# Side-chain swaps in a minibinder against a DUF5615 protein

The starting design was an 89-residue minibinder that laid its third and fourth helices against a bacterial DUF5615 domain-containing protein. Every structure and binding outcome here was computed, with no affinity measurements behind it.

Target sequence: MIKLLADENFDNTIIRGLLRRQPNIDIIRVQDTELSGANDPTVLAWAAKENRILLTHDVATITRYAYERIAKEQAMPGVIEVVSGSQVGRVIEDILMLLECSFDGELADQIYYLPLP

Starting binder: MSDKEKVKEFFKKRIRELPKKPSDSQVEKVFVDFAKENPDLRDSFQRNLKEFMSVVREELRGLGLSKLEAYEHAVAGLRAFLKYVAENQ

Co-folded model of the target and the binder:
């Protein structure tokens, strides 16, 4: 089953909505781990070590570091970029579709921008 | 032939009939046609989404779509399927 890590500033409304729809989703928040306050490269390295896909609103800095990991052939389980101000219900549906449609590992080495087109 | 094999055969055949680098609309039509033509297979499809969506994405990559494009087009197809089923019970 795909595992998620929510970046420290990730919208809690989305997390609550995901868990309401599927209570068994394996999702943790950066602030609830040893990573609280860690910089983006450390968060991405930890996500890779734990085989977690990172949920974030950060389209600049995290995106750059994620591509750097791919270019260096370092593990990158996936990043889901959620545009700030997006409709929460649509984002929840899109995340659930990615989870429902994918075996573990199939989202690796990619950045997915939500909402999907 | 089992329900799973019938579903796989449908998607393999119809996607392989598409032109190279198919549009999301062309993929959507395959999914809607599946729902229209095979009401008895809708449950098998939905119960085994990971398996069938993996097949769809593999066939789409065979037509020249990138990994990301294949994901996006396959999700577009699934949305069209779900919308059709909801509107045409």
């Amino acid at each position: 089953m795909i595992k998620l890590l929510a970046d420290e500033n990730f919208d809690n409304t989305i997390i609550r909505g995901l868990l309401r729809r599927q209570p068994n989703i394996d999702i943790i928040r950066v602030q609830d781990t040893e990573l609280s306050g860690a910089n983006d490269p450390t968060v991405l390295a930890w996500a890779a070590k734990e085989n977690r896909i990172l949920l974030t609103h950060d389209v600049a800095t995290i995106t750059r570091y994620a591509y750097e990991r791919i270019a260096k052939e370092q593990a990158m389980p996936g990043v889901i970029e959620v545009v700030s101000g997006s409709q929460v219900g649509r984002v929840i549906e899109d995340i659930l579709m990615l989870l429902e449609c994918s075996f573990d590992g199939e989202l690796a080495d990619q950045i997915y921008y939500l909402p999907l087109p | 032939m089992s329900d799973k094999e019938k579903v796989k055969e449908f998607f393999k055949k119809r996607i392989r009939e598409l032109p190279k680098k198919p549009s999301d609309s062309q993929v959507e039509k395959v999914f809607v046609d599946f729902a229209k033509e095979n009401p008895d297979l809708r449950d098998s499809f939905q119960r085994n989404l990971k398996e069938f969506m993996s097949v769809v994405r593999e066939e789409l990559r065979g037509l020249g779509l990138s990994k990301l494009e294949a994901y996006e087009h396959a999700v577009a197809g699934l949305r069209a399927f779900l919308k059709y089923v909801a509107e045409n019970q």

On binder helix 3, Lys50 rested against target Glu100, Cys101, Ser102 and Phe103, where a helix runs into a loop, while Ser54 and Arg57 engaged target Glu106. On helix 4, Leu68 and Tyr71 met the target's strand residue Tyr112, and Val75 and Arg79 lay against target Met97.

Each step was built on and compared with the best design so far, called the reference.

## Step 1: p.Arg57Asp/p.Arg79Ala

With p.Arg57Asp/p.Arg79Ala swapped in, the design ended up a far weaker predicted binder. Arg57 had formed a salt bridge with target Glu106, and Arg79 another with target Asp94. The variant could not be placed reliably. Removing both bridges and setting an acid near Glu106 probably hurt, though neither swap was tested alone.

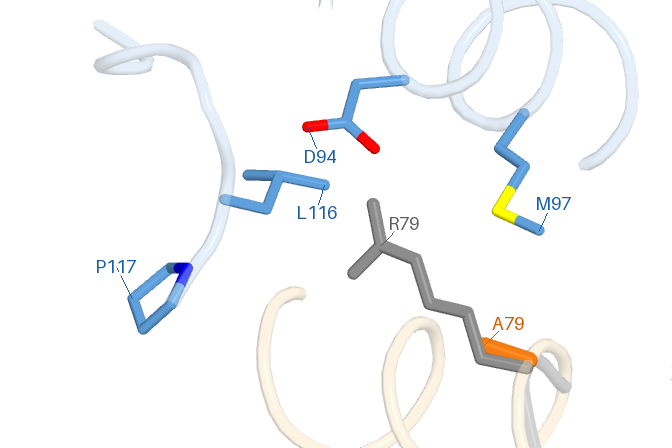
The p.Arg79Ala swap, laid onto the reference pose, with the old side chain gray, the new one orange and target Asp94, Met97, Leu116 and Pro117 blue. Only one of the repeated predictions is pictured each time, with dashes for its possible hydrogen bonds; some don't hold up in repeat predictions, and the text doesn't count them.

## Step 2: p.Arg57Lys

Judged against the reference, p.Arg57Lys diminished predicted binding. Lysine kept both the salt bridge to target Glu106 and the hydrogen bond to the backbone of target Cys101, but binder Ser54 lost its hydrogen bond to Glu106. Arginine's longer reach and broader head may organize this patch in a way that charge alone cannot.

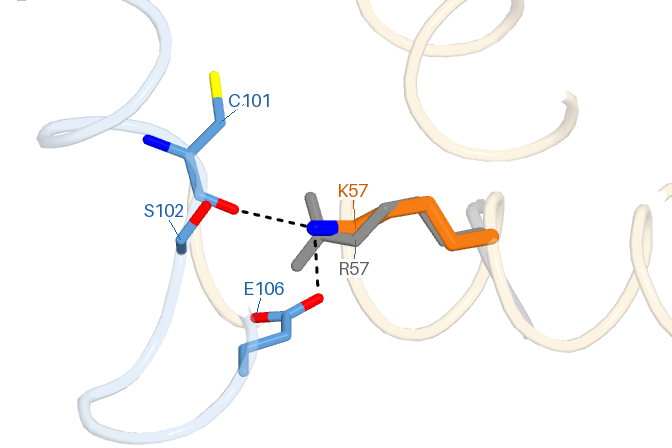
The p.Arg57Lys swap beside target Cys101, Ser102 and Glu106.

## Step 3: p.Leu78Tyr

The p.Leu78Tyr swap was predicted to favor complex formation strongly. On helix 4, leucine had only grazed target Cys101. Tyrosine settled against target Met97, Glu100 and Cys101 and hydrogen-bonded to Glu100, which binder Leu49 now touched too. The larger ring seemed to fill unused space along the target helix while offering a hydroxyl to its acidic edge. This variant became the reference.

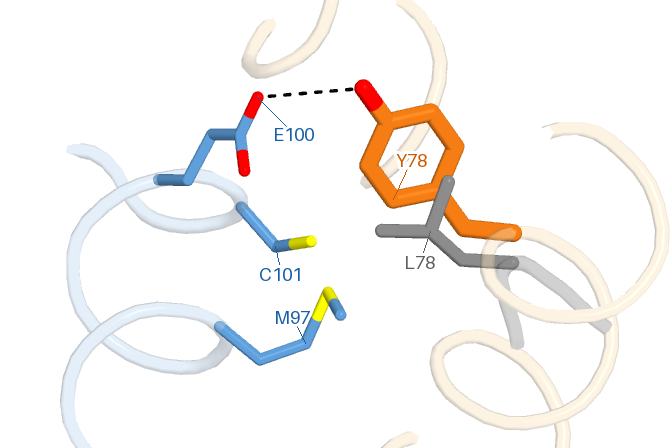
The p.Leu78Tyr swap with target Met97, Glu100 and Cys101.

## Step 4: p.Lys50Arg/p.Glu51Asp

Against the reference, the p.Lys50Arg/p.Glu51Asp variant lost on predicted affinity. Arg50 retained lysine's packing and added hydrogen bonds to the backbone of target Leu99, Glu100 and Ser102. Asp51 lay against target Phe103, as glutamate had. These contacts did not explain the decline, and both swaps were dropped.

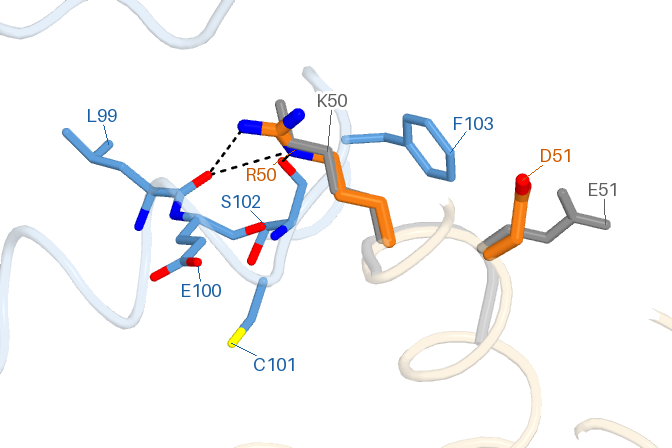
The p.Lys50Arg/p.Glu51Asp swaps along target Leu99 through Phe103.

## Step 5: p.Ser54Leu/p.Lys67Phe

The p.Ser54Leu/p.Lys67Phe variant was modelled as a worse binder than the reference. Leu54 gave up serine's hydrogen bond to target Glu106 and only brushed that residue and Phe103. On helix 4, Phe67 traded a hydrogen bond to the backbone of target Ala108 for packing against target Gln110. The greasy replacements apparently did not repay the lost polar contacts, though either swap could have been responsible.

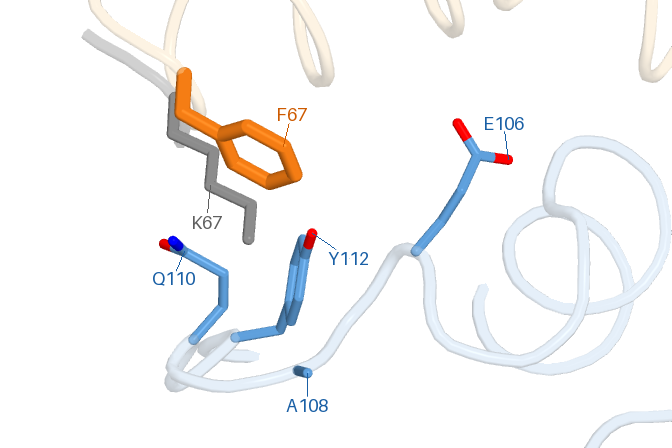
The p.Lys67Phe swap near target Glu106, Ala108, Gln110 and Tyr112.

## Step 6: p.Leu68Gln

Per the model, p.Leu68Gln probably impaired recognition of the target. Leucine had leaned on target Gln110 and Tyr112. Glutamine kept the Tyr112 contact and hydrogen-bonded to the backbone of target Ile111, while binder Lys67 took up packing against Gln110. A polar amide pays a price for leaving water, and the new bond may not have covered it.

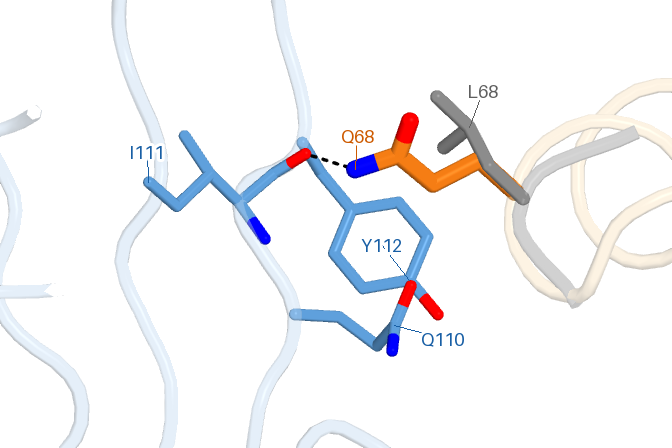
The p.Leu68Gln swap facing target Gln110, Ile111 and Tyr112.

## Step 7: p.Tyr78Arg/p.Leu82Arg

Swapping in p.Tyr78Arg/p.Leu82Arg left a weaker predicted binder. Arg78 still touched target Met97 and Cys101 and formed a salt bridge with target Glu100. One turn along helix 4, Arg82 replaced a faint Met97 contact with bridges to target Glu93 and Glu100. Such charge pairs may have been worth less than the tyrosine ring's fit, but the two swaps were not separated.

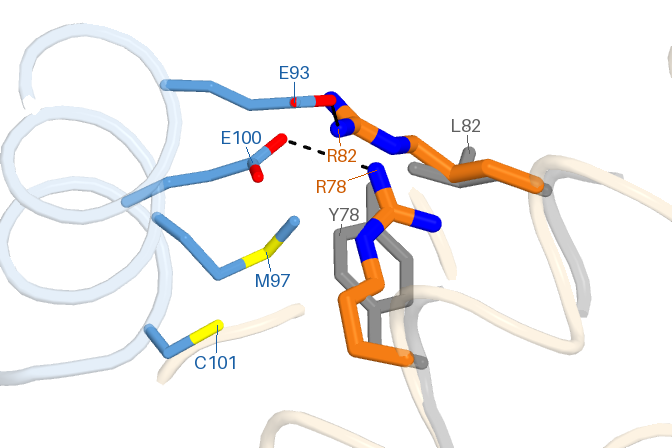
The p.Tyr78Arg/p.Leu82Arg swaps with target Glu93, Met97, Glu100 and Cys101.

## Step 8: p.Asp24Lys/p.Tyr71Asn

Compared with the reference, p.Asp24Lys/p.Tyr71Asn improved computed binding. On helix 2, Asp24 had made no lasting contact, whereas Lys24 hydrogen-bonded to the backbone of target Pro117. Asn71 gave up tyrosine's contacts with target Leu98, Ser102 and Leu107, but stayed against target Tyr112 and gained a hydrogen bond to it. Binder Lys67 also picked up target Gln110.

The new bonds may have helped, as may the added positive charge near an acidic site. Neither swap could be credited alone, and both entered the reference.

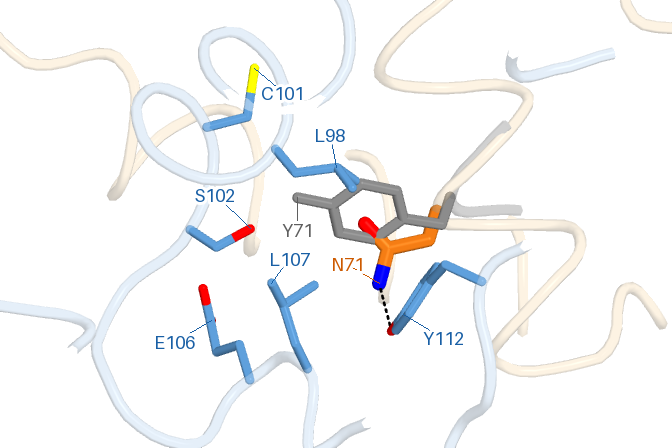
The p.Tyr71Asn swap among target Leu98, Ser102, Leu107 and Tyr112.

## Step 9: p.Glu72Gly

The p.Glu72Gly swap was predicted to disfavor complex formation. Glu72 had rested on target Pro117, and glycine made no consistent contact. Losing that packing was a plausible cause, and glycine's flexibility may also have loosened helix 4.

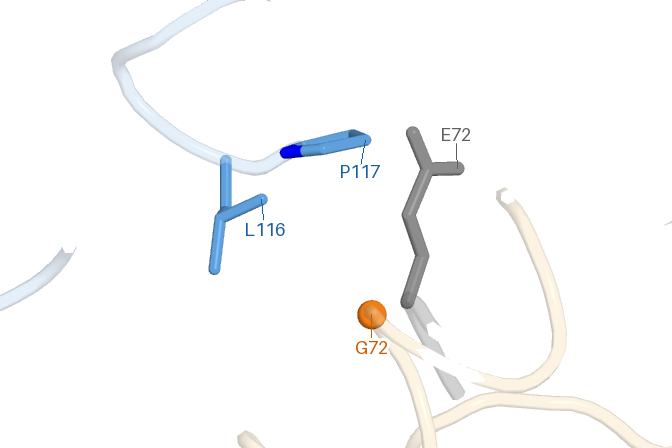
The p.Glu72Gly swap next to target Leu116 and Pro117.

## Step 10: p.Leu82Lys

Against the reference, the p.Leu82Lys variant roughly tied on predicted affinity. Leucine had been lying against target Met97, while lysine only skimmed target Glu100. That packing apparently contributed little, but with no gain from the swap, Leu82 stayed.

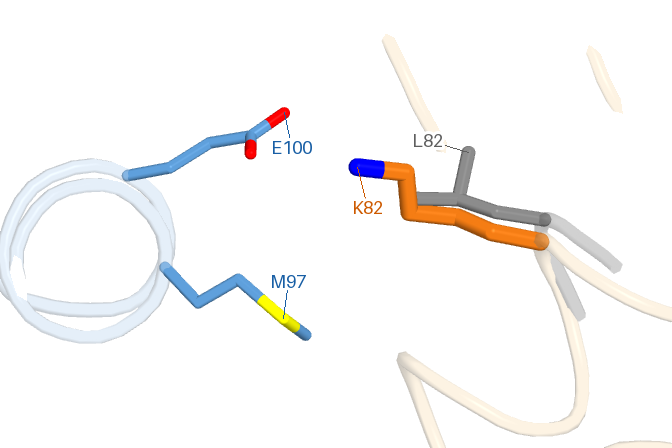
The p.Leu82Lys swap near target Met97 and Glu100.

## Step 11: p.Lys67His

The p.Lys67His variant was modelled as about as good a binder as the reference. Histidine preserved the contact with target Gln110 but lost the hydrogen bond to the backbone of target Ala108, suggesting that this bond was dispensable. The reference kept Lys67.

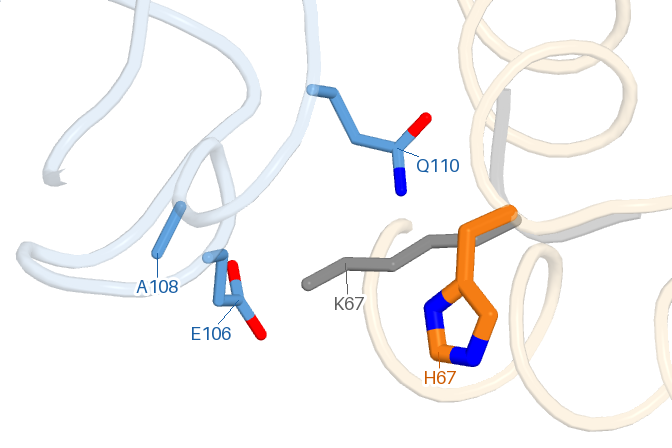
The p.Lys67His swap with target Glu106, Ala108 and Gln110.

## Step 12: p.Lys50Met/p.Leu68Glu

According to the model, p.Lys50Met/p.Leu68Glu probably impaired recognition severely. Lys50 had spanned target Glu100 through Phe103, and Leu68 had touched target Tyr112. No trustworthy arrangement emerged for the variant. Removing a positive charge and adding a negative one could each suit this acidic surface poorly.

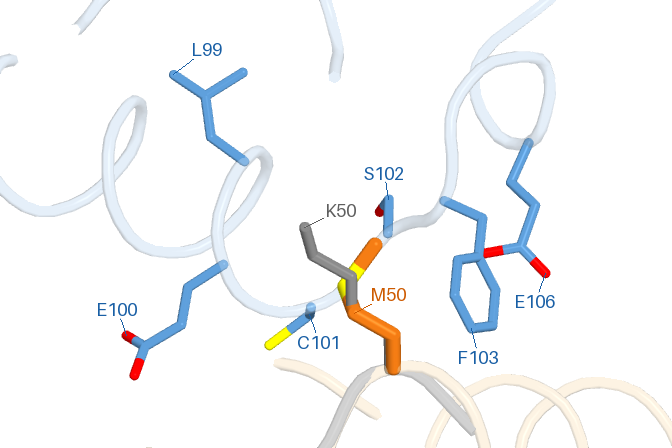
The p.Lys50Met swap, laid onto the reference pose, with target Leu99 through Phe103 and Glu106.

## Step 13: p.Lys50Ile

With p.Lys50Ile swapped in, the design ended up a much weaker predicted binder. This single change was enough to leave its placement uncertain, so no new contacts could be read. Short, branched isoleucine probably lacked the reach and charge that suited lysine to target Glu100 through Phe103.

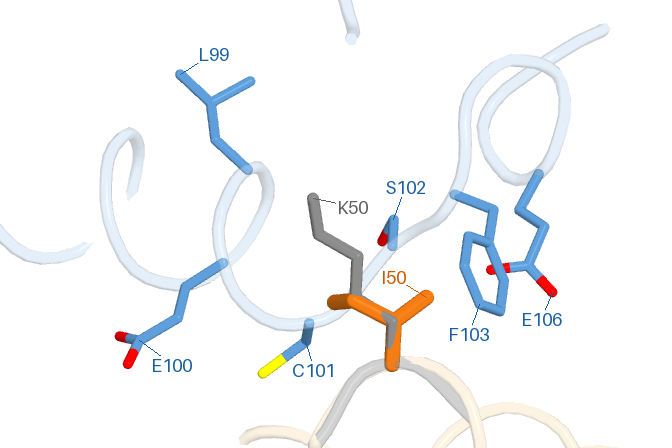
The p.Lys50Ile swap, overlaid on the reference pose, beside target Leu99 through Phe103 and Glu106.

## Step 14: p.Leu68Val

Judged against the reference, p.Leu68Val improved predicted binding. Leucine had by now been contacting only target Tyr112, whereas valine met both Gln110 and Tyr112. Binder Glu72 also reached Tyr112, although Lys67 lost its bond to target Ala108 and Tyr78 its packing against target Glu100. A smaller nonpolar side chain may have let helix 4 sit more snugly on the strand. Val68 joined the reference.

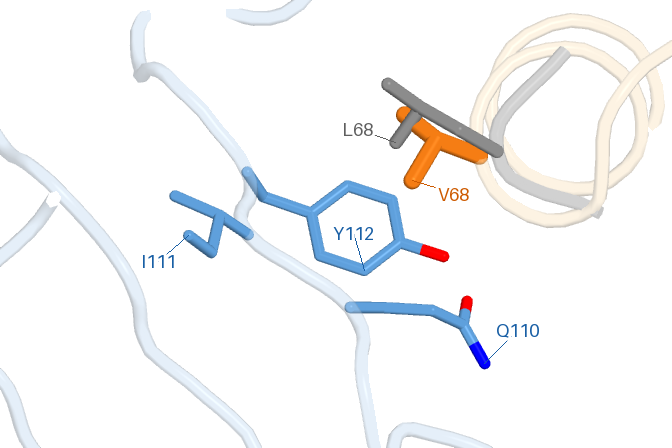
The p.Leu68Val swap facing target Gln110, Ile111 and Tyr112.

## Step 15: p.Lys50His

The p.Lys50His swap was predicted to disfavor complex formation strongly. Where lysine had lain along target Glu100 through Phe103, histidine yielded no dependable pose. Being shorter and mostly neutral, it may have shared isoleucine's shortcomings.

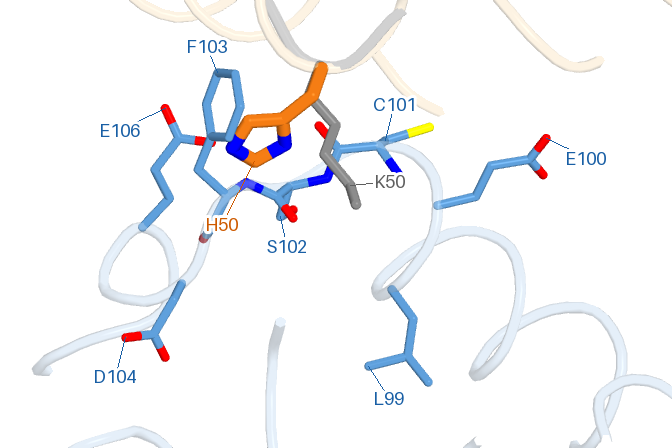
The p.Lys50His swap, laid onto the reference pose, with target Leu99 through Asp104 and Glu106.

## Step 16: p.Glu51Gly

Against the reference, the p.Glu51Gly variant came out about even on computed affinity. Glutamate's packing against target Phe103 dwindled to a marginal touch with glycine, suggesting that this helix 3 contact mattered little. Glu51 was retained.

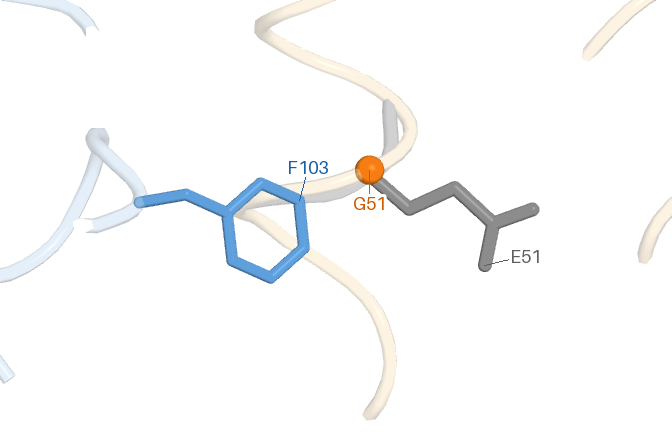
The p.Glu51Gly swap beside target Phe103.

## The final design: p.Asp24Lys/p.Leu68Val/p.Tyr71Asn/p.Leu78Tyr

The best design overall was the reference from step 14. It was predicted to bind far better than the start, with a confidently modelled interface.

Final binder: MSDKEKVKEFFKKRIRELPKKPSKSQVEKVFVDFAKENPDLRDSFQRNLKEFMSVVREELRGLGLSKVEANEHAVAGYRAFLKYVAENQ

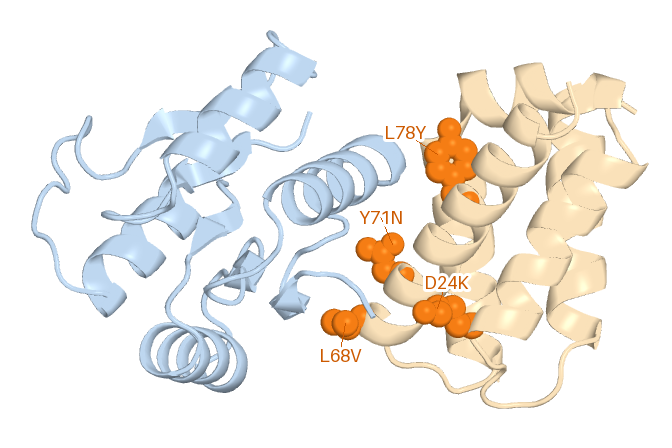
The whole final complex, with the target pale blue, the binder pale orange and the side chains that differ from the start as orange spheres.

## What this target wants from a binder

On binder helix 3, the predictions favored long, positive side chains: Lys50 against target Glu100 through Phe103, and Arg57 joining Ser54 at target Glu106. Even lysine fell short at position 57.

On helix 4, they favored aromatic Tyr78 over target Met97 and Cys101, the largest gain, and compact, nonpolar Val68 on target Gln110 and Tyr112. Asn71 and helix 2's Lys24 were favored as a pair, hydrogen-bonding to target Tyr112 and Pro117 respectively. Glu72, Val75 and Arg79 also lined the interface, though the last two were never changed alone. Binder positions 51, 67 and 82 each tolerated a single swap.

The predictions argued against neutral residues at binder position 50, polar ones at 68, glycine at 72, and removing both Arg57 and Arg79. They also cautioned against choosing swaps just for extra hydrogen bonds or salt bridges, since several variants gained these and were still expected to bind more weakly.